Client: The target is an ATP-binding cassette domain-containing protein from Rhodospirillales.

Target sequence: MTAPLVHIRDARVPRIGRDRRFVLEVPAFDIAPDAVIALVAPSGRGKSTLINLLALATPPDPGAQFTVAGVNVAALWARGRHDHLARIRASLYGYVVQTGALLASLTARENIALTQRLAGRPDERLIDALAERLGIRALLSDRPASLSVGERQRVAIARAVAHRPHLVLADEPTASLDPVNTATVMDLLLDLRGALGFGLIIASHDLETLDRFGIARVEPTLTAQGAETRAVFVYPAPSGEPPA

Starting binder: MSKKFKKLIKFVFKVVNDEKIQKKFEKVAKLMIKGKLGAEDKEELIEIIVKLHKKLPAPAFYRLLIKMQILAMNKDDDDDDDDDFDDFEEEEE

Here is the predicted structure of the unmutated complex.
């Protein structure tokens, strides 16, 4: 009955430089529809490649199983169905980045509404509800330049969920924030996940914050053989037992 | 214009290979940087952003938005900024 939100088997994503080769391997990766996990990896080579795979930015090598919200995205890649992939990205995914990435010429409301427009799902009542819950209701007519860093990040979080995605990828969502704003943004992000029911995958280097919020970590096994580095991500852990 | 602006324009032109859209983007991007984007130009910008989103996966799309944000914050910089606009140019062949 309960299909995973993300299901990956035997995915392989090579990256080849001039003198070095990097390979991401994802033998098994299953995310429940409302799961929260953190991706923790050195320097972002393995982490960035996994994020790109998850975000449908790069295909796996042929032979992988890869399903998101019941959609066989590996098949879409193999058949060159790029228009279909673009619709999946617009409708099923929310994305939060470190610096907010707000359009400076748009108000906070207009920035939040952007993803609704991209998904073809306008919903001003949801924008109002998100703004109330994120404590930015009074700021909706302001432009990003008049917002603090923490306020801009809350607008970016509202934007990421305003079209009701199934999966939110948050790439270093608190890395540019002070500790008070970090705690606030994490609380709000997790609160929204509970209220809206999306899966949340956070890429972060901030282990203290992840521990404070009890977020399960997924770390790669890294190996080097000559000029090749391999990063192997597996989730849940191979014994089927989650870490305590 | 600045080196960062030229890189932004070059990248968007690669993604959207339509001369009419390219000219519109260059116009609205200049207005955005100058803080002079009126309501009609704002709607044009949004329409172009929608088209870019359809052609770009999320990491690239939001990296593009970050670079636009930097330009709009009065960072009409000098020429030697080694920032990450190069990741738009497909250096890995």

Consultant: Every structure and binding outcome here is a computed prediction, with no experiment behind it.

Client: Assume the binder takes two mutations, alanine 58 to isoleucine and methionine 68 to tryptophan. Is binding predicted to drop?

Consultant: Yes, it's predicted to drop sharply, so the starting design remains the parent. Both sit in the binder's fourth helix. Ala58 touches the target's Tyr95, and isoleucine adds Arg89 and Tyr93, while Trp68 meets the same target Leu103 as methionine. Elsewhere, contacts with the target's Ser105 and Leu106 are lost. The extra bulk may shift the binder, though either mutation could be responsible.

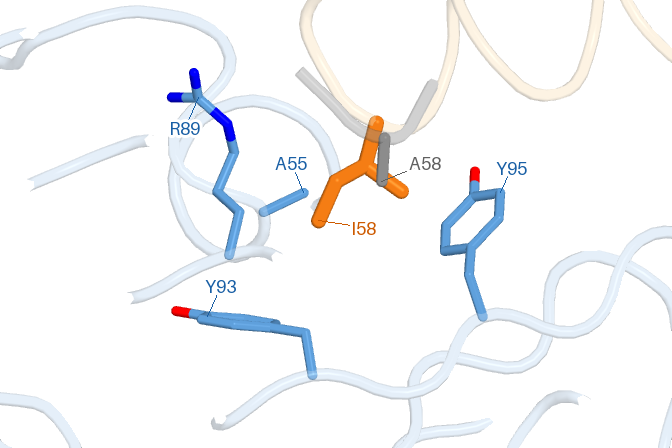
Alanine 58 to isoleucine, with the old side chain gray, the new one orange, and the target's Ala55, Arg89, Tyr93 and Tyr95 blue. The close-ups each come from a single predicted structure, whose polar contacts are dashed; a bond that most other predictions lack is treated as absent in the text.

Client: What is the expected binding outcome of glutamate 43 to tyrosine with tyrosine 62 to phenylalanine?

Consultant: Probably greatly diminished binding. Glu43, in the binder's third helix, forms a salt bridge with the target's Arg117, which the uncharged tyrosine only grazes. In the fourth helix, Phe62 keeps the target's Tyr95 and Val97 but loses Arg159, perhaps for want of the hydroxyl. Either loss could matter.

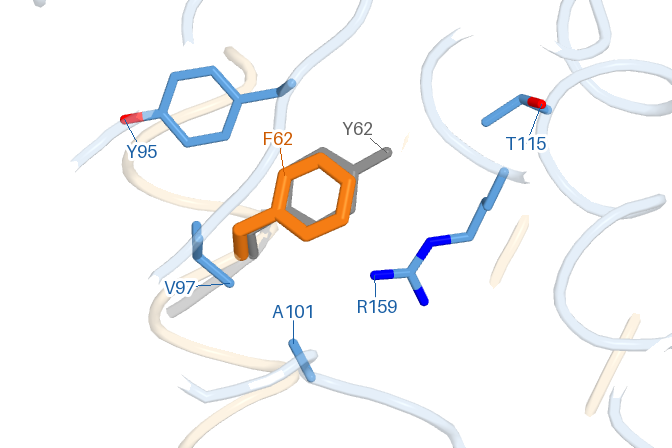
Tyrosine 62 to phenylalanine, with the target's Tyr95, Val97 and Arg159.

Client: How would glutamine 69 to tyrosine change the binder's engagement with the target?

Consultant: It strengthens predicted engagement, and this variant becomes the parent. From the fourth helix, Gln69 hydrogen-bonds to the backbone of the target's loop at Thr99, Ala101 and Leu102. Tyrosine gives that up to rest against the target's Ala104, and the binder's Tyr62 gains Ala101. A ring covering this loop seems worth more than the polar bonds, which must compete with water.

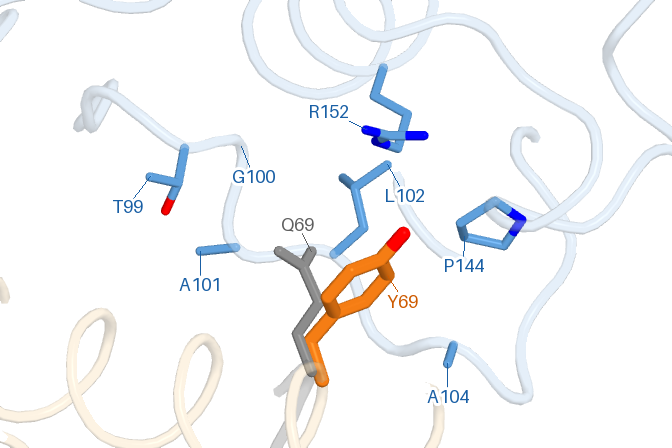
Glutamine 69 to tyrosine, with the target's Thr99, Ala101, Leu102 and Ala104.

Client: Assume proline 57 to serine and leucine 65 to phenylalanine are introduced. Is binding predicted to drop?

Consultant: Yes, predicted to drop. Pro57, in the loop before the fourth helix, touches the target's Ala57 and Arg89, and serine keeps only Ala57. Within that helix, Phe65 retains leucine's contacts with the target's Ala101 and Leu103 and adds Leu114. A looser loop or a crowded ring could outweigh that gain.

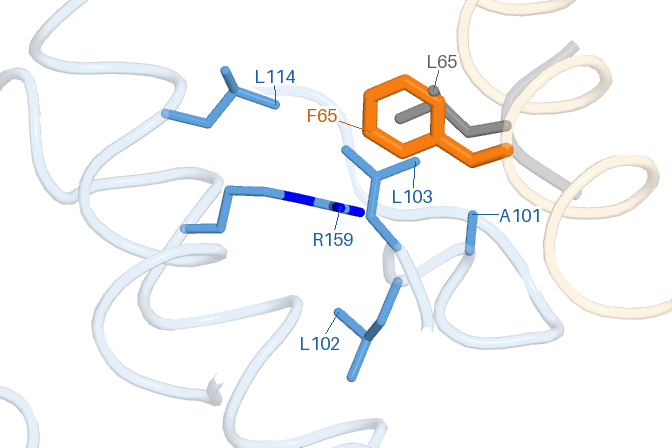
Leucine 65 to phenylalanine, with the target's Ala101, Leu103 and Leu114.

Client: What binding outcome is expected from tyrosine 69 to arginine?

Consultant: Probably diminished binding, so tyrosine stays. Arginine trades the contact with the target's Ala104 for a backbone hydrogen bond to Thr99. The binder's Ile49, His53 and Met68 also lose nonpolar contacts. As with glutamine, bonding to this loop's backbone appears less useful than covering it with a ring.

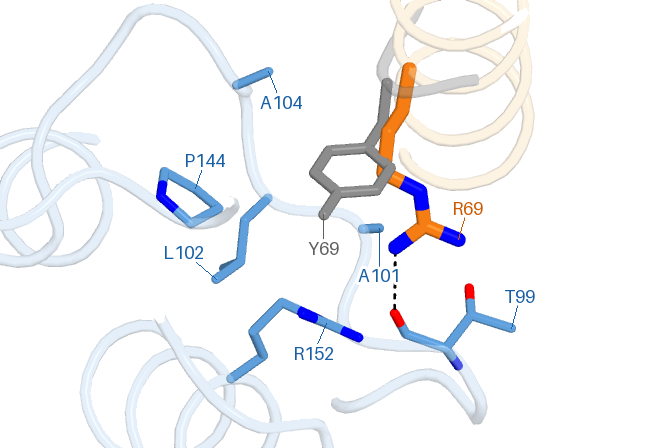
Tyrosine 69 to arginine, with the target's Thr99, Ala104 and Pro144.

Client: How would isoleucine 49 to valine plus isoleucine 66 to serine change engagement?

Consultant: The pair strengthens predicted engagement and joins Tyr69 in the new parent. Val49, in the third helix, reaches the same target Leu103 and Leu114 with one carbon fewer. In the fourth, Ile66 leans on the target's Ala101, whereas serine hydrogen-bonds to Thr99. The new bond or an easier fit may help, but neither mutation appears alone.

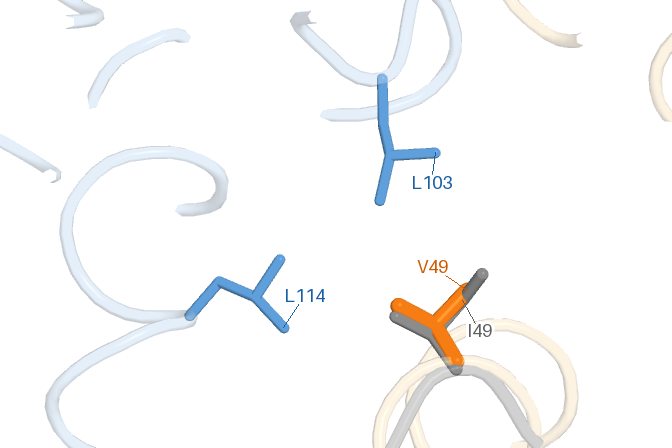
Isoleucine 49 to valine, with the target's Leu103 and Leu114.

Client: Assume proline 59 to serine comes with leucine 65 to methionine. Does predicted binding drop?

Consultant: Yes, it's predicted to fall. Pro59, early in the fourth helix, nestles against the target's Ala55, Ala57 and Tyr95, while serine merely brushes Asn52 and Tyr95. Met65 keeps leucine's partners, the target's Ala101 and Leu103. Losing proline's rigid, nonpolar ring is a plausible cause, though methionine may contribute.

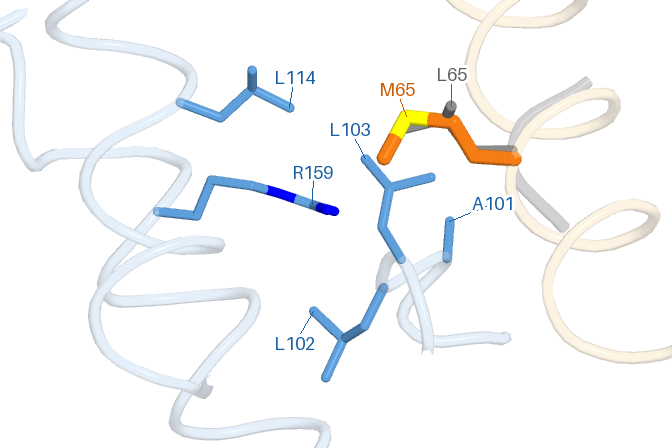
Leucine 65 to methionine, with the target's Ala101 and Leu103.

Client: What is the expected outcome of leucine 37 to valine?

Consultant: Probably unchanged binding, and the parent stands. Leu37 lies in a binder loop and skims the target's Ser105. Valine sits against it more firmly, but a small polar residue presumably offers a nonpolar side chain little to gain.

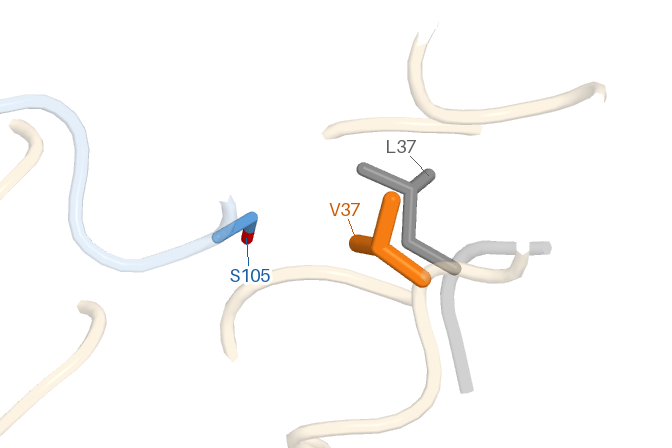
Leucine 37 to valine, with the target's Ser105.

Client: How would leucine 37 to valine together with valine 50 to glutamate affect engagement?

Consultant: They leave predicted engagement about the same, and neither is kept. Val37 again meets the target's Ser105. In the third helix, Val50 touches the target's Leu118, and glutamate preserves that while adding packing and a salt bridge with Arg117. The extra bridge brings no evident benefit.

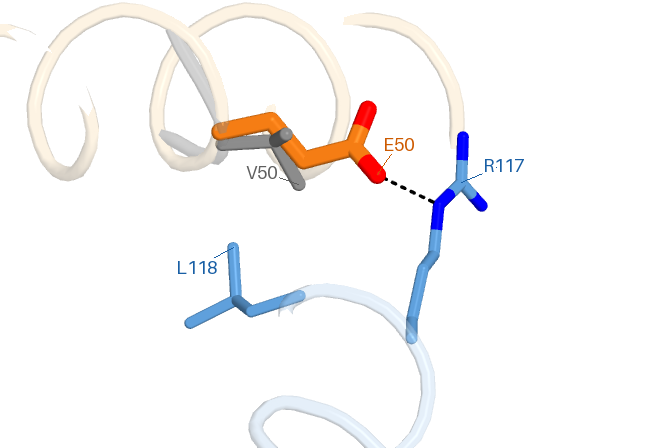
Valine 50 to glutamate, with the target's Arg117 and Leu118.

Client: Assume glutamate 89 to methionine and glutamate 91 to lysine are introduced. Is binding predicted to drop?

Consultant: No, it's predicted to stay level. Both lie in the binder's acidic tail and make no lasting target contact before or after, which probably explains why even a charge reversal has so little effect.

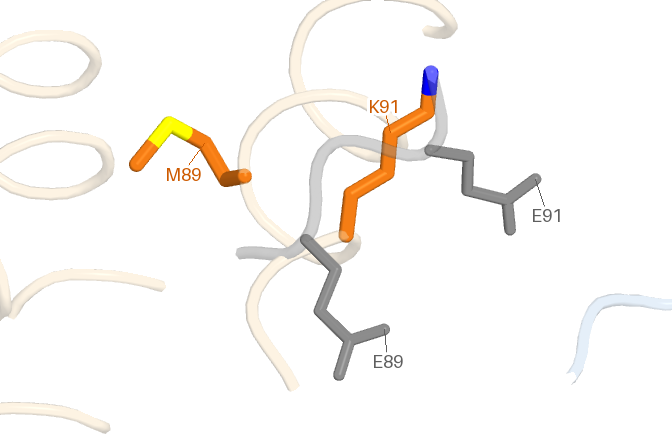
Glutamate 89 to methionine and glutamate 91 to lysine, with the old binder laid onto the new pose and no target residue near enough to draw.

Client: What binding outcome is expected from glutamate 90 to glutamine?

Consultant: Probably unchanged binding. This removes a charge from the same tail, where neither side chain settles against the target.

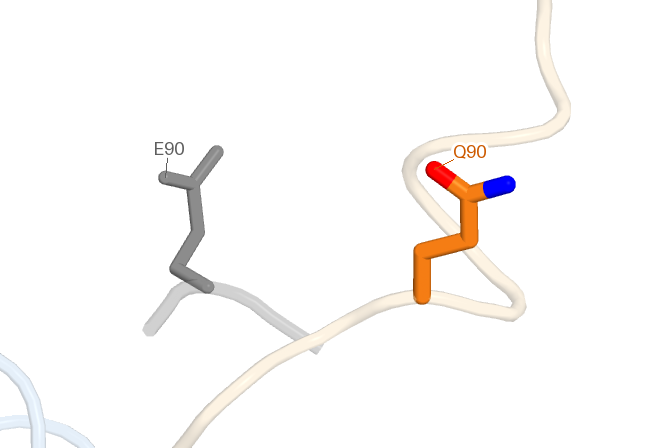
Glutamate 90 to glutamine, with the old binder overlaid on the new pose and no target residue within drawing range.

Client: How would isoleucine 46 to valine change engagement?

Consultant: It leaves predicted engagement essentially unchanged. From the third helix, both side chains contact the target's Leu106 and Arg117. The binder's Val50 gains a contact with Arg117, while its Lys42 loses packing against the target's Glu110. Isoleucine's extra carbon seems dispensable, but the parent retains it.

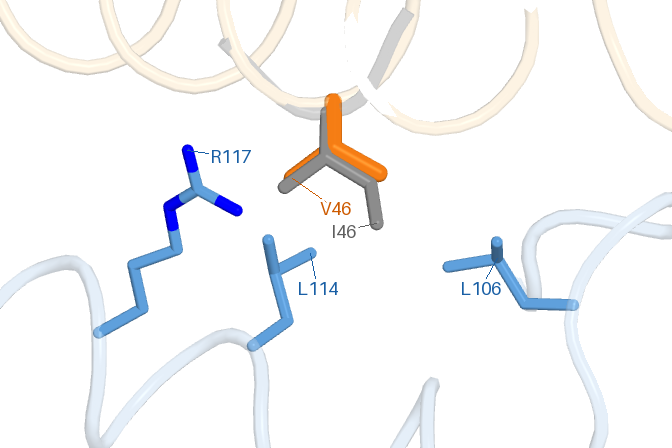
Isoleucine 46 to valine, with the target's Leu106, Leu114 and Arg117.

Client: Assume valine 50 to glutamate is made alone. Is binding predicted to drop?

Consultant: No, predicted to hold level. Glutamate again keeps the target's Leu118 and pairs with Arg117. That arginine already has the binder's Glu43 as a partner, so another may barely repay the cost of shedding water. Valine stays.

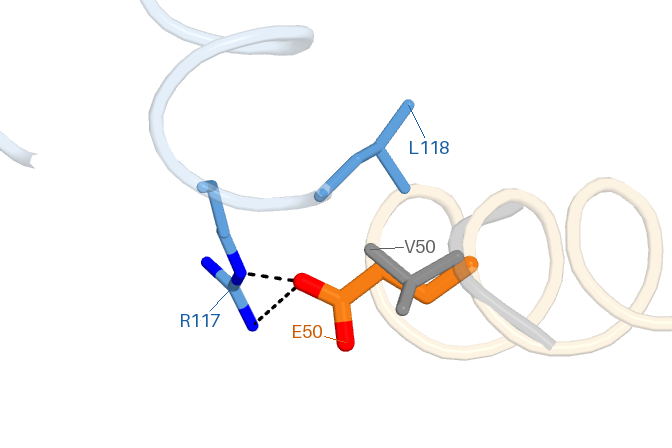
Valine 50 to glutamate, with the target's Arg117 and Leu118.

Client: What is the expected outcome of leucine 37 to phenylalanine with glutamate 43 to aspartate?

Consultant: Probably diminished binding. Phe37 makes fuller contact with the target's Ser105 than leucine does. Asp43 keeps the charge but is one carbon shorter, and the salt bridge to the target's Arg117 disappears. The binder's Ile46 also loses the target's Leu106. Both variants replacing Glu43 fare worse, suggesting that its reach and charge matter, although each carries a second mutation.

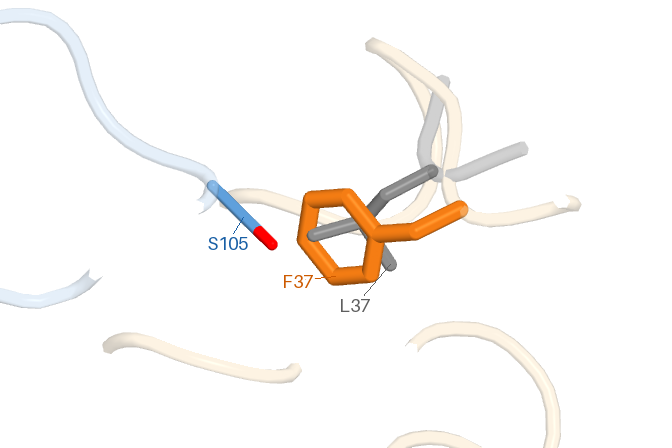
Leucine 37 to phenylalanine, with the target's Ser105.

Client: How would methionine 32 to tyrosine plus glutamate 90 to serine change engagement?

Consultant: They leave predicted engagement about where it is. Met32, in the second helix, hardly reaches the target's Ser105. Tyrosine lies against Leu103, Ala104 and Ser105 and hydrogen-bonds to the Ala104 backbone, while the binder's position 90 remains free. The contacts don't explain the lack of gain, and neither mutation is kept.

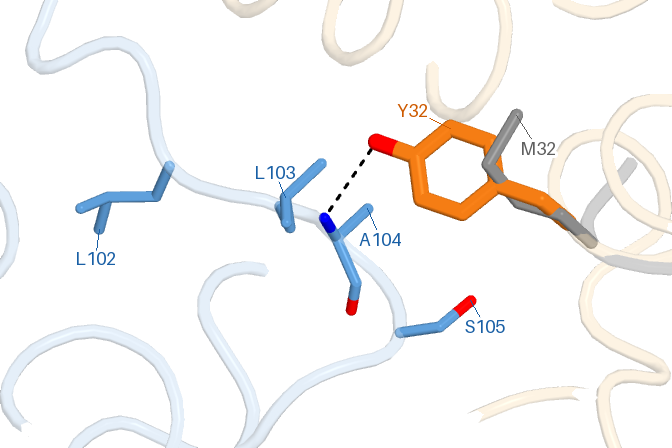
Methionine 32 to tyrosine, with the target's Leu103, Ala104 and Ser105.

Client: Assume tyrosine 62 to tryptophan is introduced. Is binding predicted to drop?

Consultant: Yes, a drop is predicted. Tyr62 fits among the target's Tyr95, Val97, Ala101 and Arg159. Tryptophan keeps Tyr95 and Arg159 and adds Thr115, but loses Val97 and Ala101. Despite some gains nearby, the binder's Leu65 loses the target's Leu103, and Tyr69 leaves the target's Ala104 and Pro144 for Leu102. The larger ring probably unseats the fourth helix.

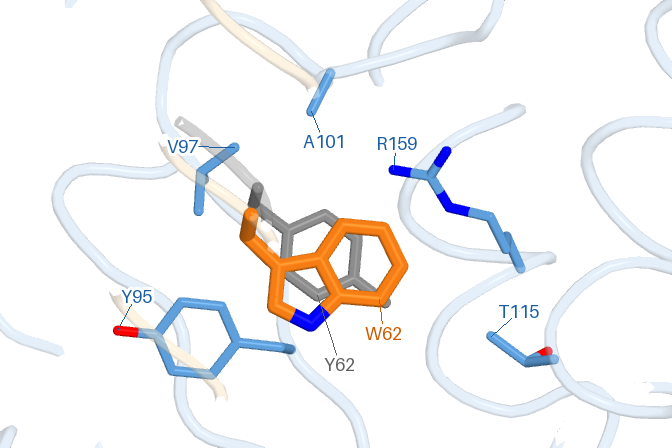
Tyrosine 62 to tryptophan, with the target's Tyr95, Val97, Ala101, Thr115 and Arg159.

Client: What is the expected binding outcome of tyrosine 62 to isoleucine with leucine 65 to phenylalanine?

Consultant: Probably greatly diminished binding. In the parent, these residues together cover the target's Tyr95, Val97, Ala101, Leu103 and Arg159. The variant cannot be placed on the target reliably, so its contacts are unknown. Removing one ring and adding another a turn away may spoil the fit, but the effects can't be separated.

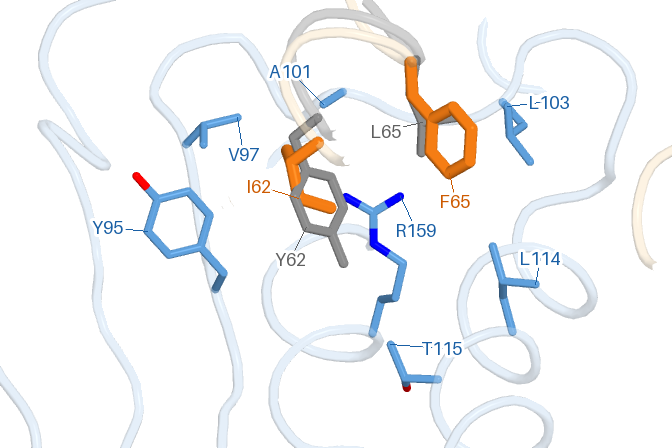
Tyrosine 62 to isoleucine and leucine 65 to phenylalanine, with the target's Tyr95, Val97, Ala101, Leu103 and Arg159.

Client: Which design comes out best?

Consultant: The one carrying glutamine 69 to tyrosine, isoleucine 49 to valine and isoleucine 66 to serine. It is predicted to bind far better than the starting design, with a confidently modelled interface.

Its sequence: MSKKFKKLIKFVFKVVNDEKIQKKFEKVAKLMIKGKLGAEDKEELIEIVVKLHKKLPAPAFYRLLSKMYILAMNKDDDDDDDDDFDDFEEEEE

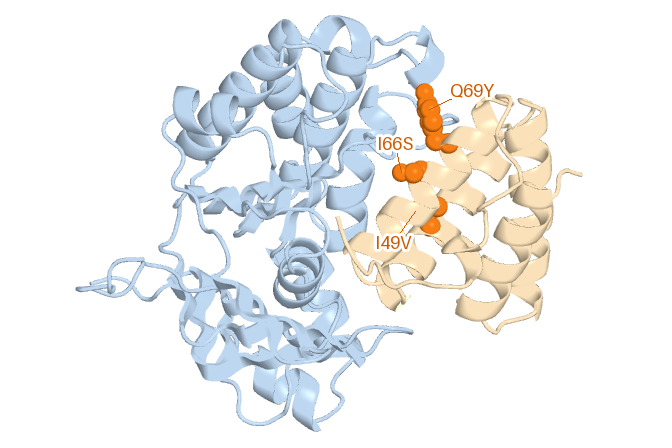
The final complex, with the target pale blue, the binder pale orange and side chains that differ from the start as orange spheres.

Client: What does this target want from a binder?

Consultant: The predictions favor a close, largely nonpolar fit from the binder's third and fourth helices. The best support is for tyrosine at 62, among the target's Tyr95, Val97, Ala101 and Arg159, and at 69, over Ala104 and Pro144. Valine at 49 against the target's Leu103 and Leu114 is favored jointly with serine at 66 bonding to Thr99.

The binder's Pro57, Ala58 and Pro59 form a compact patch by the target's Ala57 and Tyr95, and its Leu65 and Met68 cover Leu103. Glutamate at 43 reaches the target's Arg117, alongside the binder's Glu47. Positions 43, 57, 58, 59, 65 and 68 look worth preserving, though they change only in paired mutations.

The predictions disfavor tryptophan at 62, arginine or glutamine at 69 and, less certainly, extra bulk at 58, 65 or 68 and loss of the prolines. Valine serves as well as isoleucine at 46, and glutamate as well as valine at 50. Added contacts around the target's Ser105 and changes to the binder's acidic tail bring no predicted gain.